# Designing a minibinder for a charged face of a Moraxella Arm domain

The chemical problem at this site is how to lay helices across a surface crowded with charge. The target, an Arm DNA-binding domain-containing protein from Moraxella, presents arginines, lysines and glutamates on its strands and loops, interspersed with aromatic side chains and bordered by a helix. A binder has to make up for the water it strips from those charged groups.

Target sequence: MIEVKTDKQIIALKADQKEYHAKVHGKPRLSIRVRATKKGETKEWVYRYTKNGHTHKEFLGNYPTVSMAMAFDKWQELNELISKDIDPKTHYAKQAKEKERQKKINSALSVWRGQKHSRGAKKTR

Starting binder, 77 residues: SLSAATRARYRRLERVLAEYSFESEAVRRAKPLEEMSTSDLLDFLDDLQEAVYAAGGNYEILSAIDDVRDAIDADLQ

The two are predicted to dock like this:
Amino acid sequence: MIEVKTDKQIIALKADQKEYHAKVHGKPRLSIRVRATKKGETKEWVYRYTKNGHTHKEFLGNYPTVSMAMAFDKWQELNELISKDIDPKTHYAKQAKEKERQKKINSALSVWRGQKHSRGAKKTR
Amino acid sequence: SLSAATRARYRRLERVLAEYSFESEAVRRAKPLEEMSTSDLLDFLDDLQEAVYAAGGNYEILSAIDDVRDAIDADLQ
Repeated sequence: MIEVKTDKQIIALKADQKEYHAKVHGKPRLSIRVRATKKGETKEWVYRYTKNGHTHKEFLGNYPTVSMAMAFDKWQELNELISKDIDPKTHYAKQAKEKERQKKINSALSVWRGQKHSRGAKKTR
Repeated sequence: SLSAATRARYRRLERVLAEYSFESEAVRRAKPLEEMSTSDLLDFLDDLQEAVYAAGGNYEILSAIDDVRDAIDADLQ
């Protein structure tokens, strides 16, 4: 079983014909998925957990854009969700849908604010 | 060519992309699924994943991409 602890060890990981996962030392459920691509390779932070007998994956970003420090912060957040019996998949799906809903609201507010400023820039009786 | 299961997962990915109005060069350049080889689909998923991460890493889109990869892996077993 491949395990990494340092940036040097992550950098040394090389793509193979088949994707593989390297465990992160001292960080249960956290791994790096190494996959060959037409541009070379990707090294992706993956958090794995089991819920109701099924394995689930959360994708935290690519190394080195997502640093070890960033990945460890995300790992700790996910551990907190698990400890509270909150399904990360459901939690982040709700966040993604809320972000989309908020984009619609902000776009509508931008139009409304433009109309308000053009009509009410100076109050008259 | 591509299995029924893989095609179904790809159609789901399309619906998720539409739900979020996701736009990228990868999506604009994509061949119709009927014209994609397995290699074409894997290349598209790699390009799409890169674009999704650059746009903030929408968890539902990333999950849908992985589901297509899992279906392809199952086909190759």

All structures and outcomes here are computed predictions, and none is measured. Each design makes one replacement in the running best and is compared with it.

## 1. L62M

Predicted affinity goes up with L62M. In binder helix 4, both leucine and methionine rest against the target's Phe59, and the more flexible methionine may fit the ring better. Elsewhere, binder Asp43 takes over from Asp47 in pairing with target Lys38, binder Gln49 hydrogen-bonds to target Arg35, and binder Tyr59 reaches Phe59, so the gain may be partly indirect. This design becomes the running best.

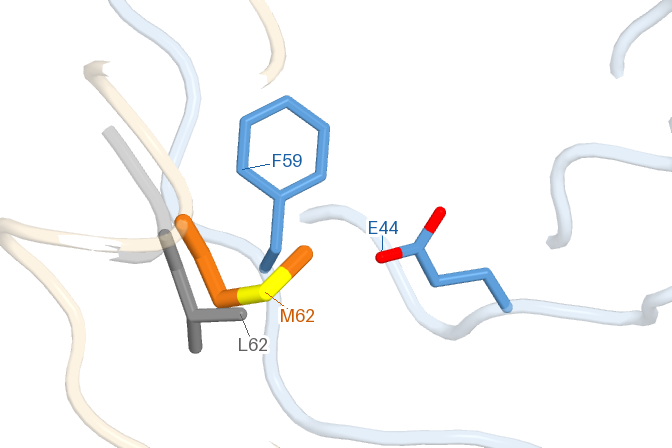
L62M beside target Glu44 and Phe59, with the old side chain in gray, the new one in orange and target residues in blue. These views use one predicted model apiece and draw its polar contacts as dashes; the text follows the consensus of the predictions, so the two can differ.

## 2. Y59S

Predicted binding improves under Y59S. The helix 4 tyrosine lies against the target's Phe59, Leu60 and Tyr92, whereas serine hydrogen-bonds to target Glu58. A small hydroxyl side chain apparently suits this spot better than a ring, even though binder Gln49 loses its bond to target Arg35. Ser59 joins Met62 in the running best.

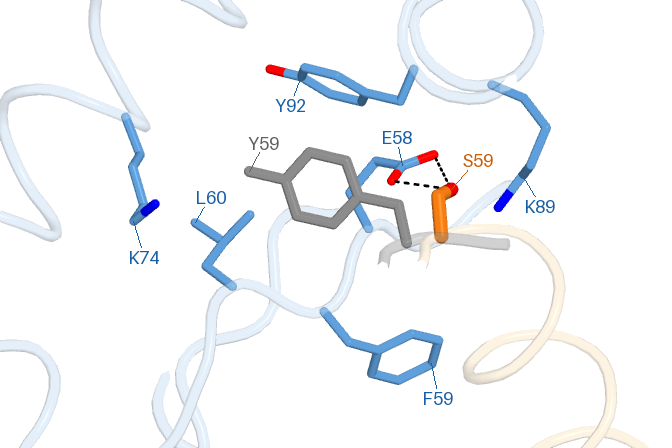
Y59S with target Glu58, Phe59, Leu60 and Tyr92.

## 3. D46S

The D46S variant is predicted to bind less well than the running best. Asp46, in binder helix 3, forms a salt bridge with target Arg35 and leans on Thr37. Serine has no charge and only grazes Thr37. Binder Gln49 regains its hydrogen bond to Arg35, which seems a poor substitute, and Asp46 stays.

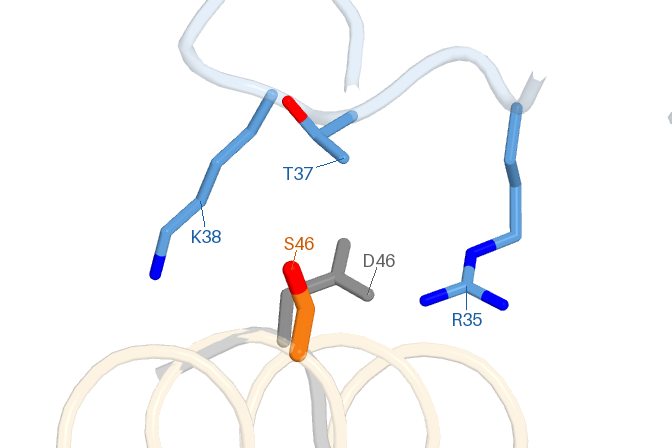
D46S with target Arg35, Thr37 and Lys38.

## 4. Q49E

Given Q49E, modelled binding drops. The helix 3 glutamine hydrogen-bonds to the target's Glu44. Glutamate gains a salt bridge with target Arg35, but it cannot donate that hydrogen bond and brings negative charge close to Glu44. The cost probably outweighs the new pairing, and Gln49 is kept.

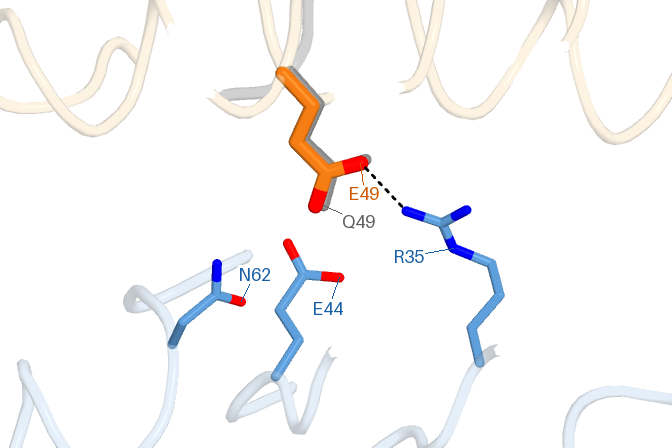
Q49E with target Arg35, Glu44 and Asn62.

## 5. E50D

E50D has essentially no effect on predicted binding. Either acid at this helix 3 position forms a salt bridge with the target's Lys39, whose long side chain on a loop can presumably accommodate a shorter partner. The running best retains Glu50.

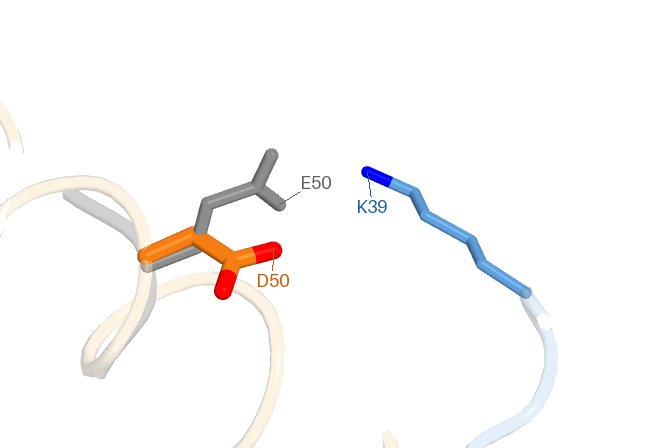
E50D with target Lys39.

## 6. R69Y

With R69Y in the binder, expected affinity falls sharply. Arg69, in helix 4, lies against target Arg35 and near Arg33, an arrangement that looks repulsive. Yet the tyrosine variant cannot be placed reliably on the target, so there are no new contacts to explain the loss. Arg69 stays.

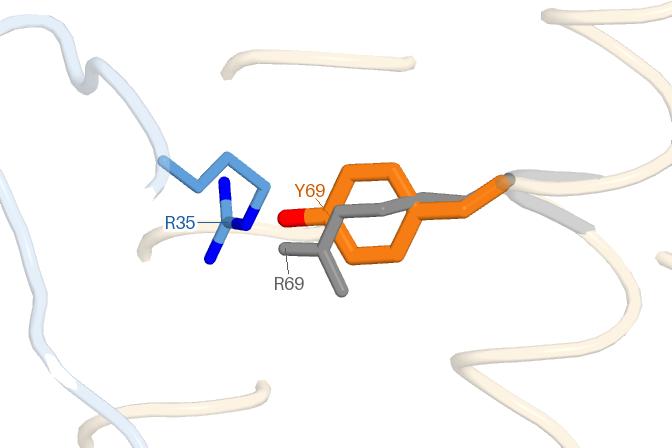
R69Y overlaid on the earlier design's pose, with target Arg35.

## 7. D66A

Predicted affinity goes down with D66A. The helix 4 aspartate forms salt bridges with the target's Arg33 and Lys57 while touching Phe59. Alanine keeps only the ring contact, which suggests that the charge pairing is the valuable part. Asp66 is kept.

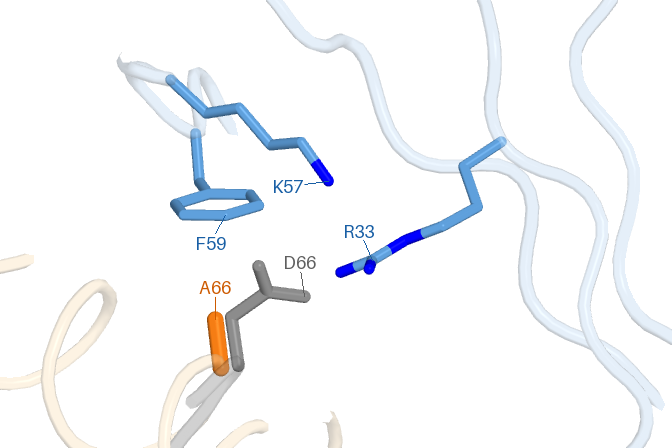
D66A with target Arg33, Lys57 and Phe59.

## 8. S59W

Modelled binding is badly impaired under S59W. Tryptophan gives up serine's hydrogen bond to target Glu58, instead contacting Glu58, Leu60, Leu78 and Tyr92 and hydrogen-bonding to the backbone of target Phe59. That sounds generous, but as with the original tyrosine, a bulky ring may keep the helix from seating well. Ser59 remains.

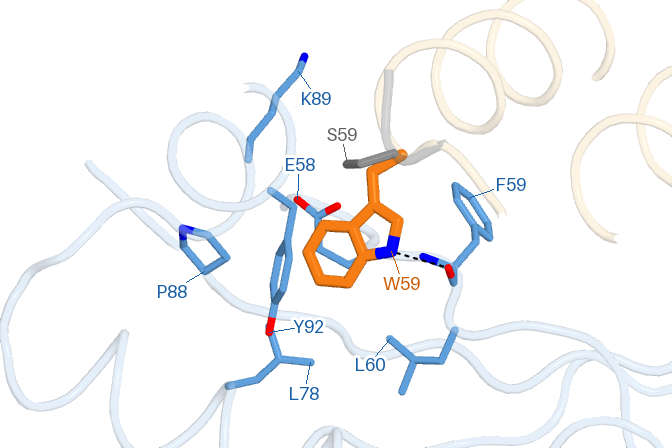
S59W with target Glu58, Phe59, Leu60, Leu78 and Tyr92.

## 9. R69M

The R69M variant looks like a much worse binder than the running best in the prediction. Methionine offers a long chain without arginine's charge near target Arg33 and Arg35, but again no dependable complex emerges. Arg69 is retained. Its guanidinium might stack on Arg35 or support the binder's own fold, though the contacts do not settle this.

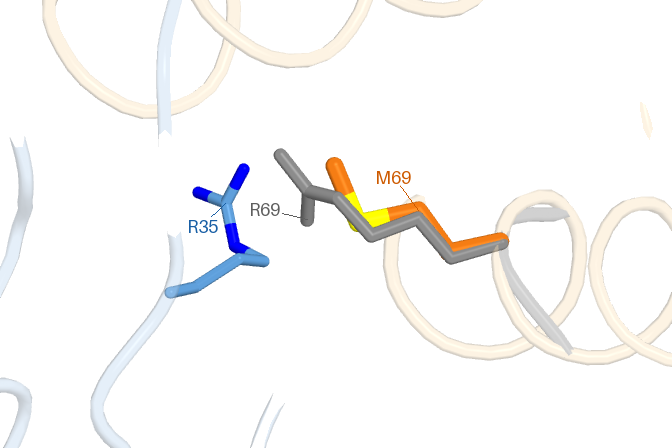
R69M overlaid on the earlier design's pose, with target Arg35.

## 10. Y20D

Given Y20D, computed binding drops. Tyr20, in binder helix 1, covers Ala96 and Lys97 on the target helix, while aspartate makes no lasting contact. Binder Glu19 also loses its salt bridge to Lys97, and binder Glu60 leaves target Ala93, although Ser59 now touches target Tyr92. The ring seems to steady this edge of the interface, and it stays.

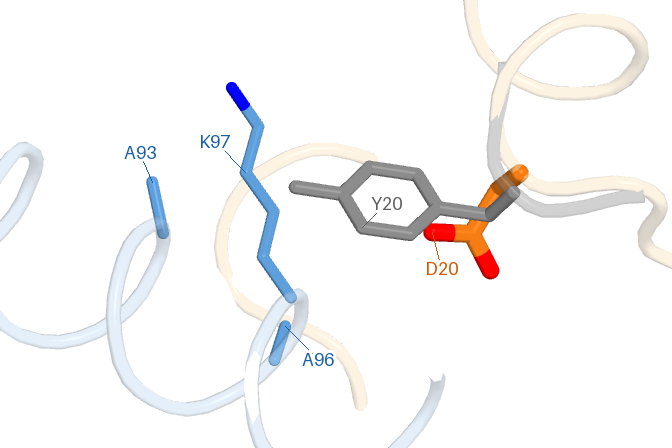
Y20D with target Ala93, Ala96 and Lys97.

## 11. D70M

D70M leaves predicted binding about where it was. In the running best, this helix 4 aspartate only brushes the target's Lys57, and methionine does the same. So marginal a charge appears dispensable, but the replacement offers no gain and is not carried forward.

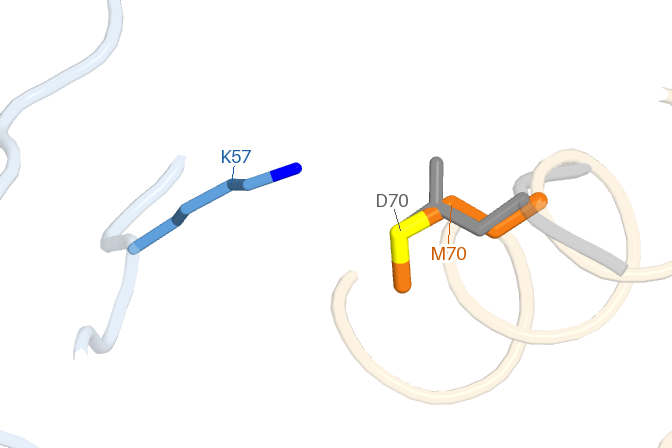
D70M with target Lys57.

## 12. Q77T

With Q77T in the binder, expected affinity holds steady. This is the binder's last residue, and neither glutamine nor threonine keeps in contact with the target, so there is probably little to gain or lose. Gln77 remains.

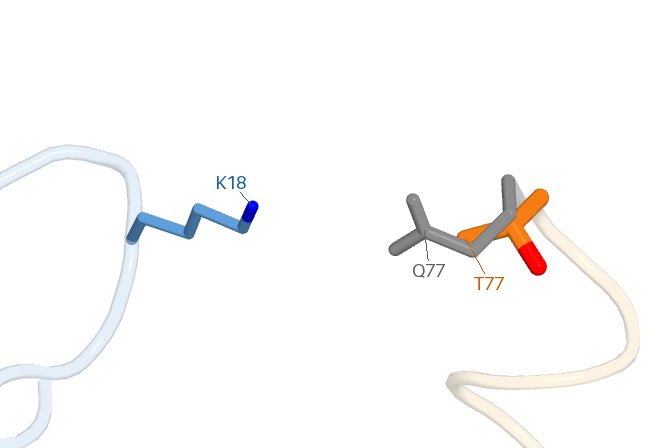
Q77T with target Lys18.

## 13. N58D

Predicted affinity goes steeply down with N58D. Asn58, in the loop before binder helix 4, only skims the target's Ala96, as does aspartate. Binder Glu60 loses target Ala93, while Ser59 picks up target Tyr92. These small shifts hardly explain so large an effect, and Asn58 is kept.

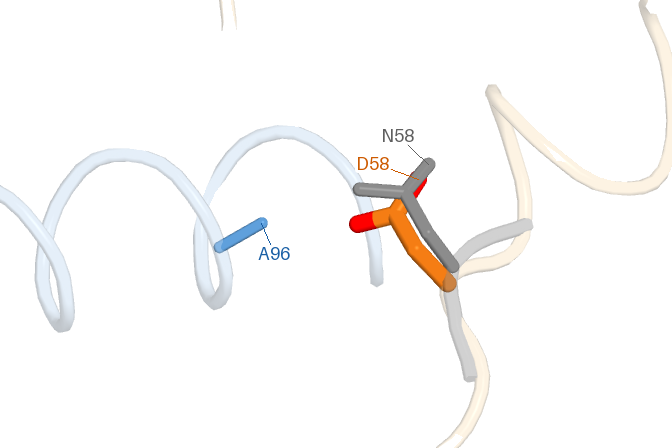
N58D with target Ala96.

## 14. Y53F

Modelled binding is severely impaired under Y53F. Tyr53, in binder helix 3, hydrogen-bonds to target Glu44 and lies against Glu44, Gly61 and Asn62. Phenylalanine loses the bond and contacts target Phe59 and Gly61 instead. Since only the hydroxyl is removed, that group likely anchors the ring. Tyr53 stays.

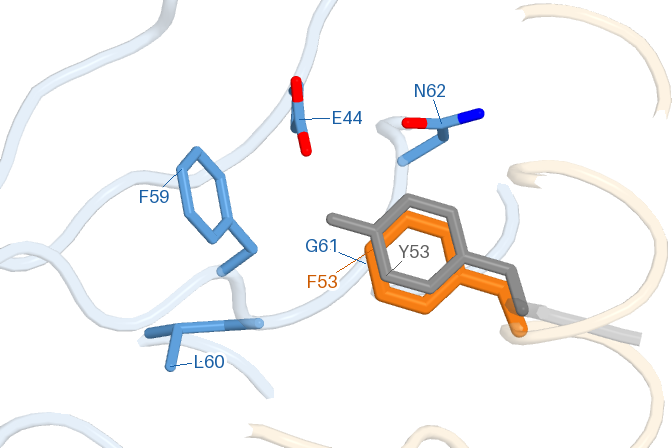
Y53F with target Glu44, Phe59, Gly61 and Asn62.

## 15. D70E

The D70E variant is predicted to bind about as well as the running best. The longer glutamate turns a glancing contact with target Lys57 into a salt bridge. That may add little because binder Asp66 already pairs with this lysine. Asp70 remains.

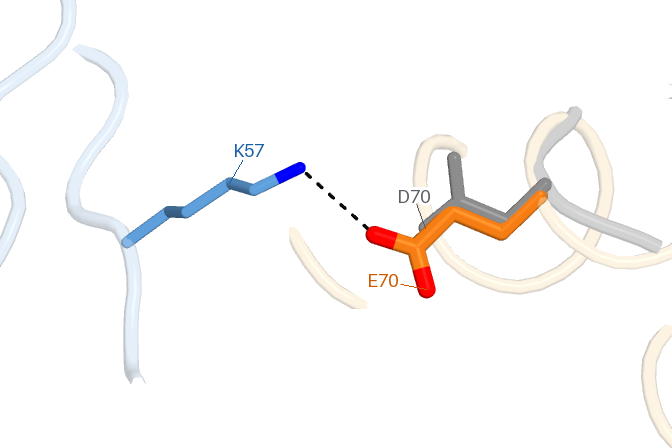
D70E with target Lys57.

## 16. S59T

Given S59T, computed binding stays level. Threonine preserves the hydrogen bond to target Glu58 and adds contact with target Tyr92 and Ala93. There seems to be room for an extra methyl group but no reward for it, so the running best keeps serine.

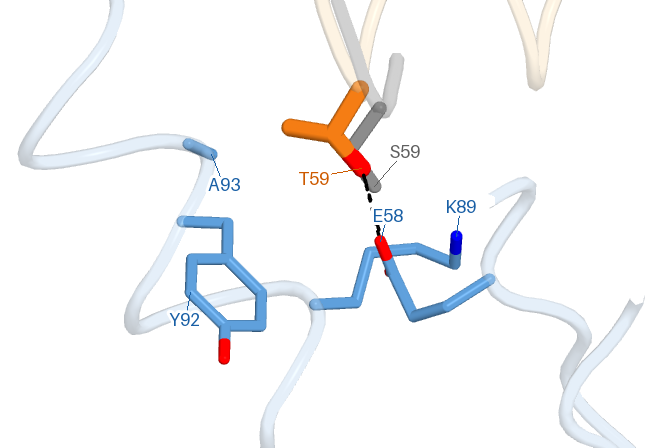
S59T with target Glu58, Tyr92 and Ala93.

## 17. E50L

E50L greatly weakens predicted binding. Leucine cannot reproduce glutamate's salt bridge to target Lys39, and the variant finds no trustworthy position on the target. Since aspartate is tolerated here, negative charge probably matters more than length. Glu50 is kept.

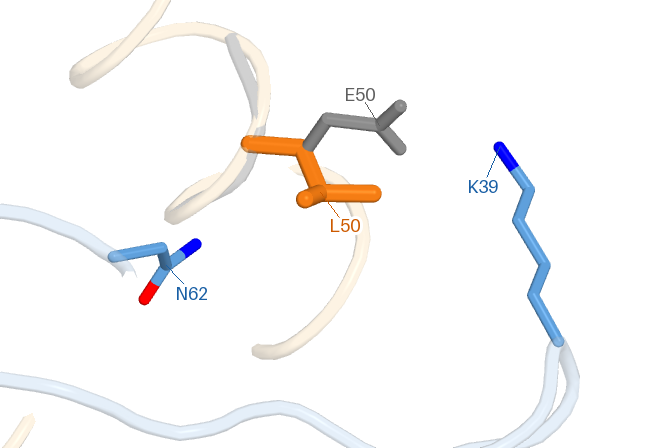
E50L overlaid on the earlier design's pose, with target Lys39 and Asn62.

## 18. N58R

With N58R in the binder, expected affinity falls a long way. Arginine, like asparagine, scarcely reaches target Ala96, but binder Tyr20 loses target Ala96 and Lys97, and binder Glu60 loses target Ala93. Because both charges fare badly, the neutral asparagine may help shape the loop that positions these neighbours. It stays.

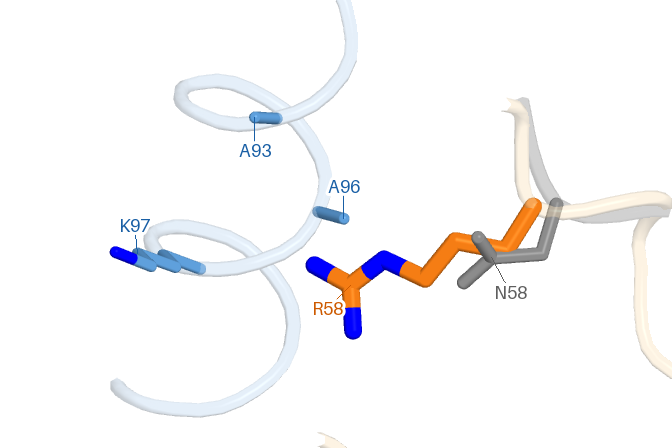
N58R with target Ala93, Ala96 and Lys97.

## What this target wants from a binder

The best design overall carries L62M and Y59S. It has a confidently modelled interface and is predicted to bind far better than the starting binder.

Final sequence: SLSAATRARYRRLERVLAEYSFESEAVRRAKPLEEMSTSDLLDFLDDLQEAVYAAGGNSEIMSAIDDVRDAIDADLQ

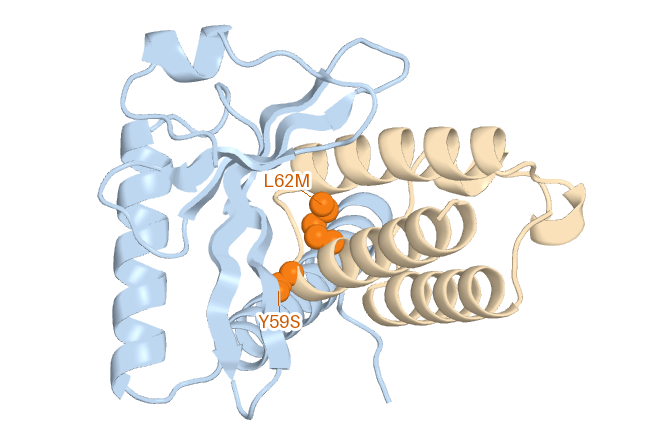
The final complex, with the target in pale blue, the binder in pale orange and the side chains that differ from the start as orange spheres.

The predictions favor acids facing the target's basic residues: binder Asp46 at Arg35, Asp66 at Arg33 and Lys57, and either glutamate or aspartate at position 50 for Lys39. The target's Glu44 is best met by neutral hydrogen-bond donors, binder Gln49 and especially Tyr53.

In helix 4, they favor methionine at 62 against target Phe59, and serine or threonine at 59 for target Glu58. Binder Tyr20 is preferred over aspartate against the target helix. Binder Asn58 and Arg69 are worth keeping although their contacts do not show why, while positions 70 and 77 tolerate the replacements tried.

The predictions argue against bulky rings at binder position 59, an acid at 49, either charge at 58, and removal of the Tyr53 hydroxyl or the acids at 46, 50 and 66. On this surface, an added salt bridge or a larger contact area does not by itself improve predicted binding.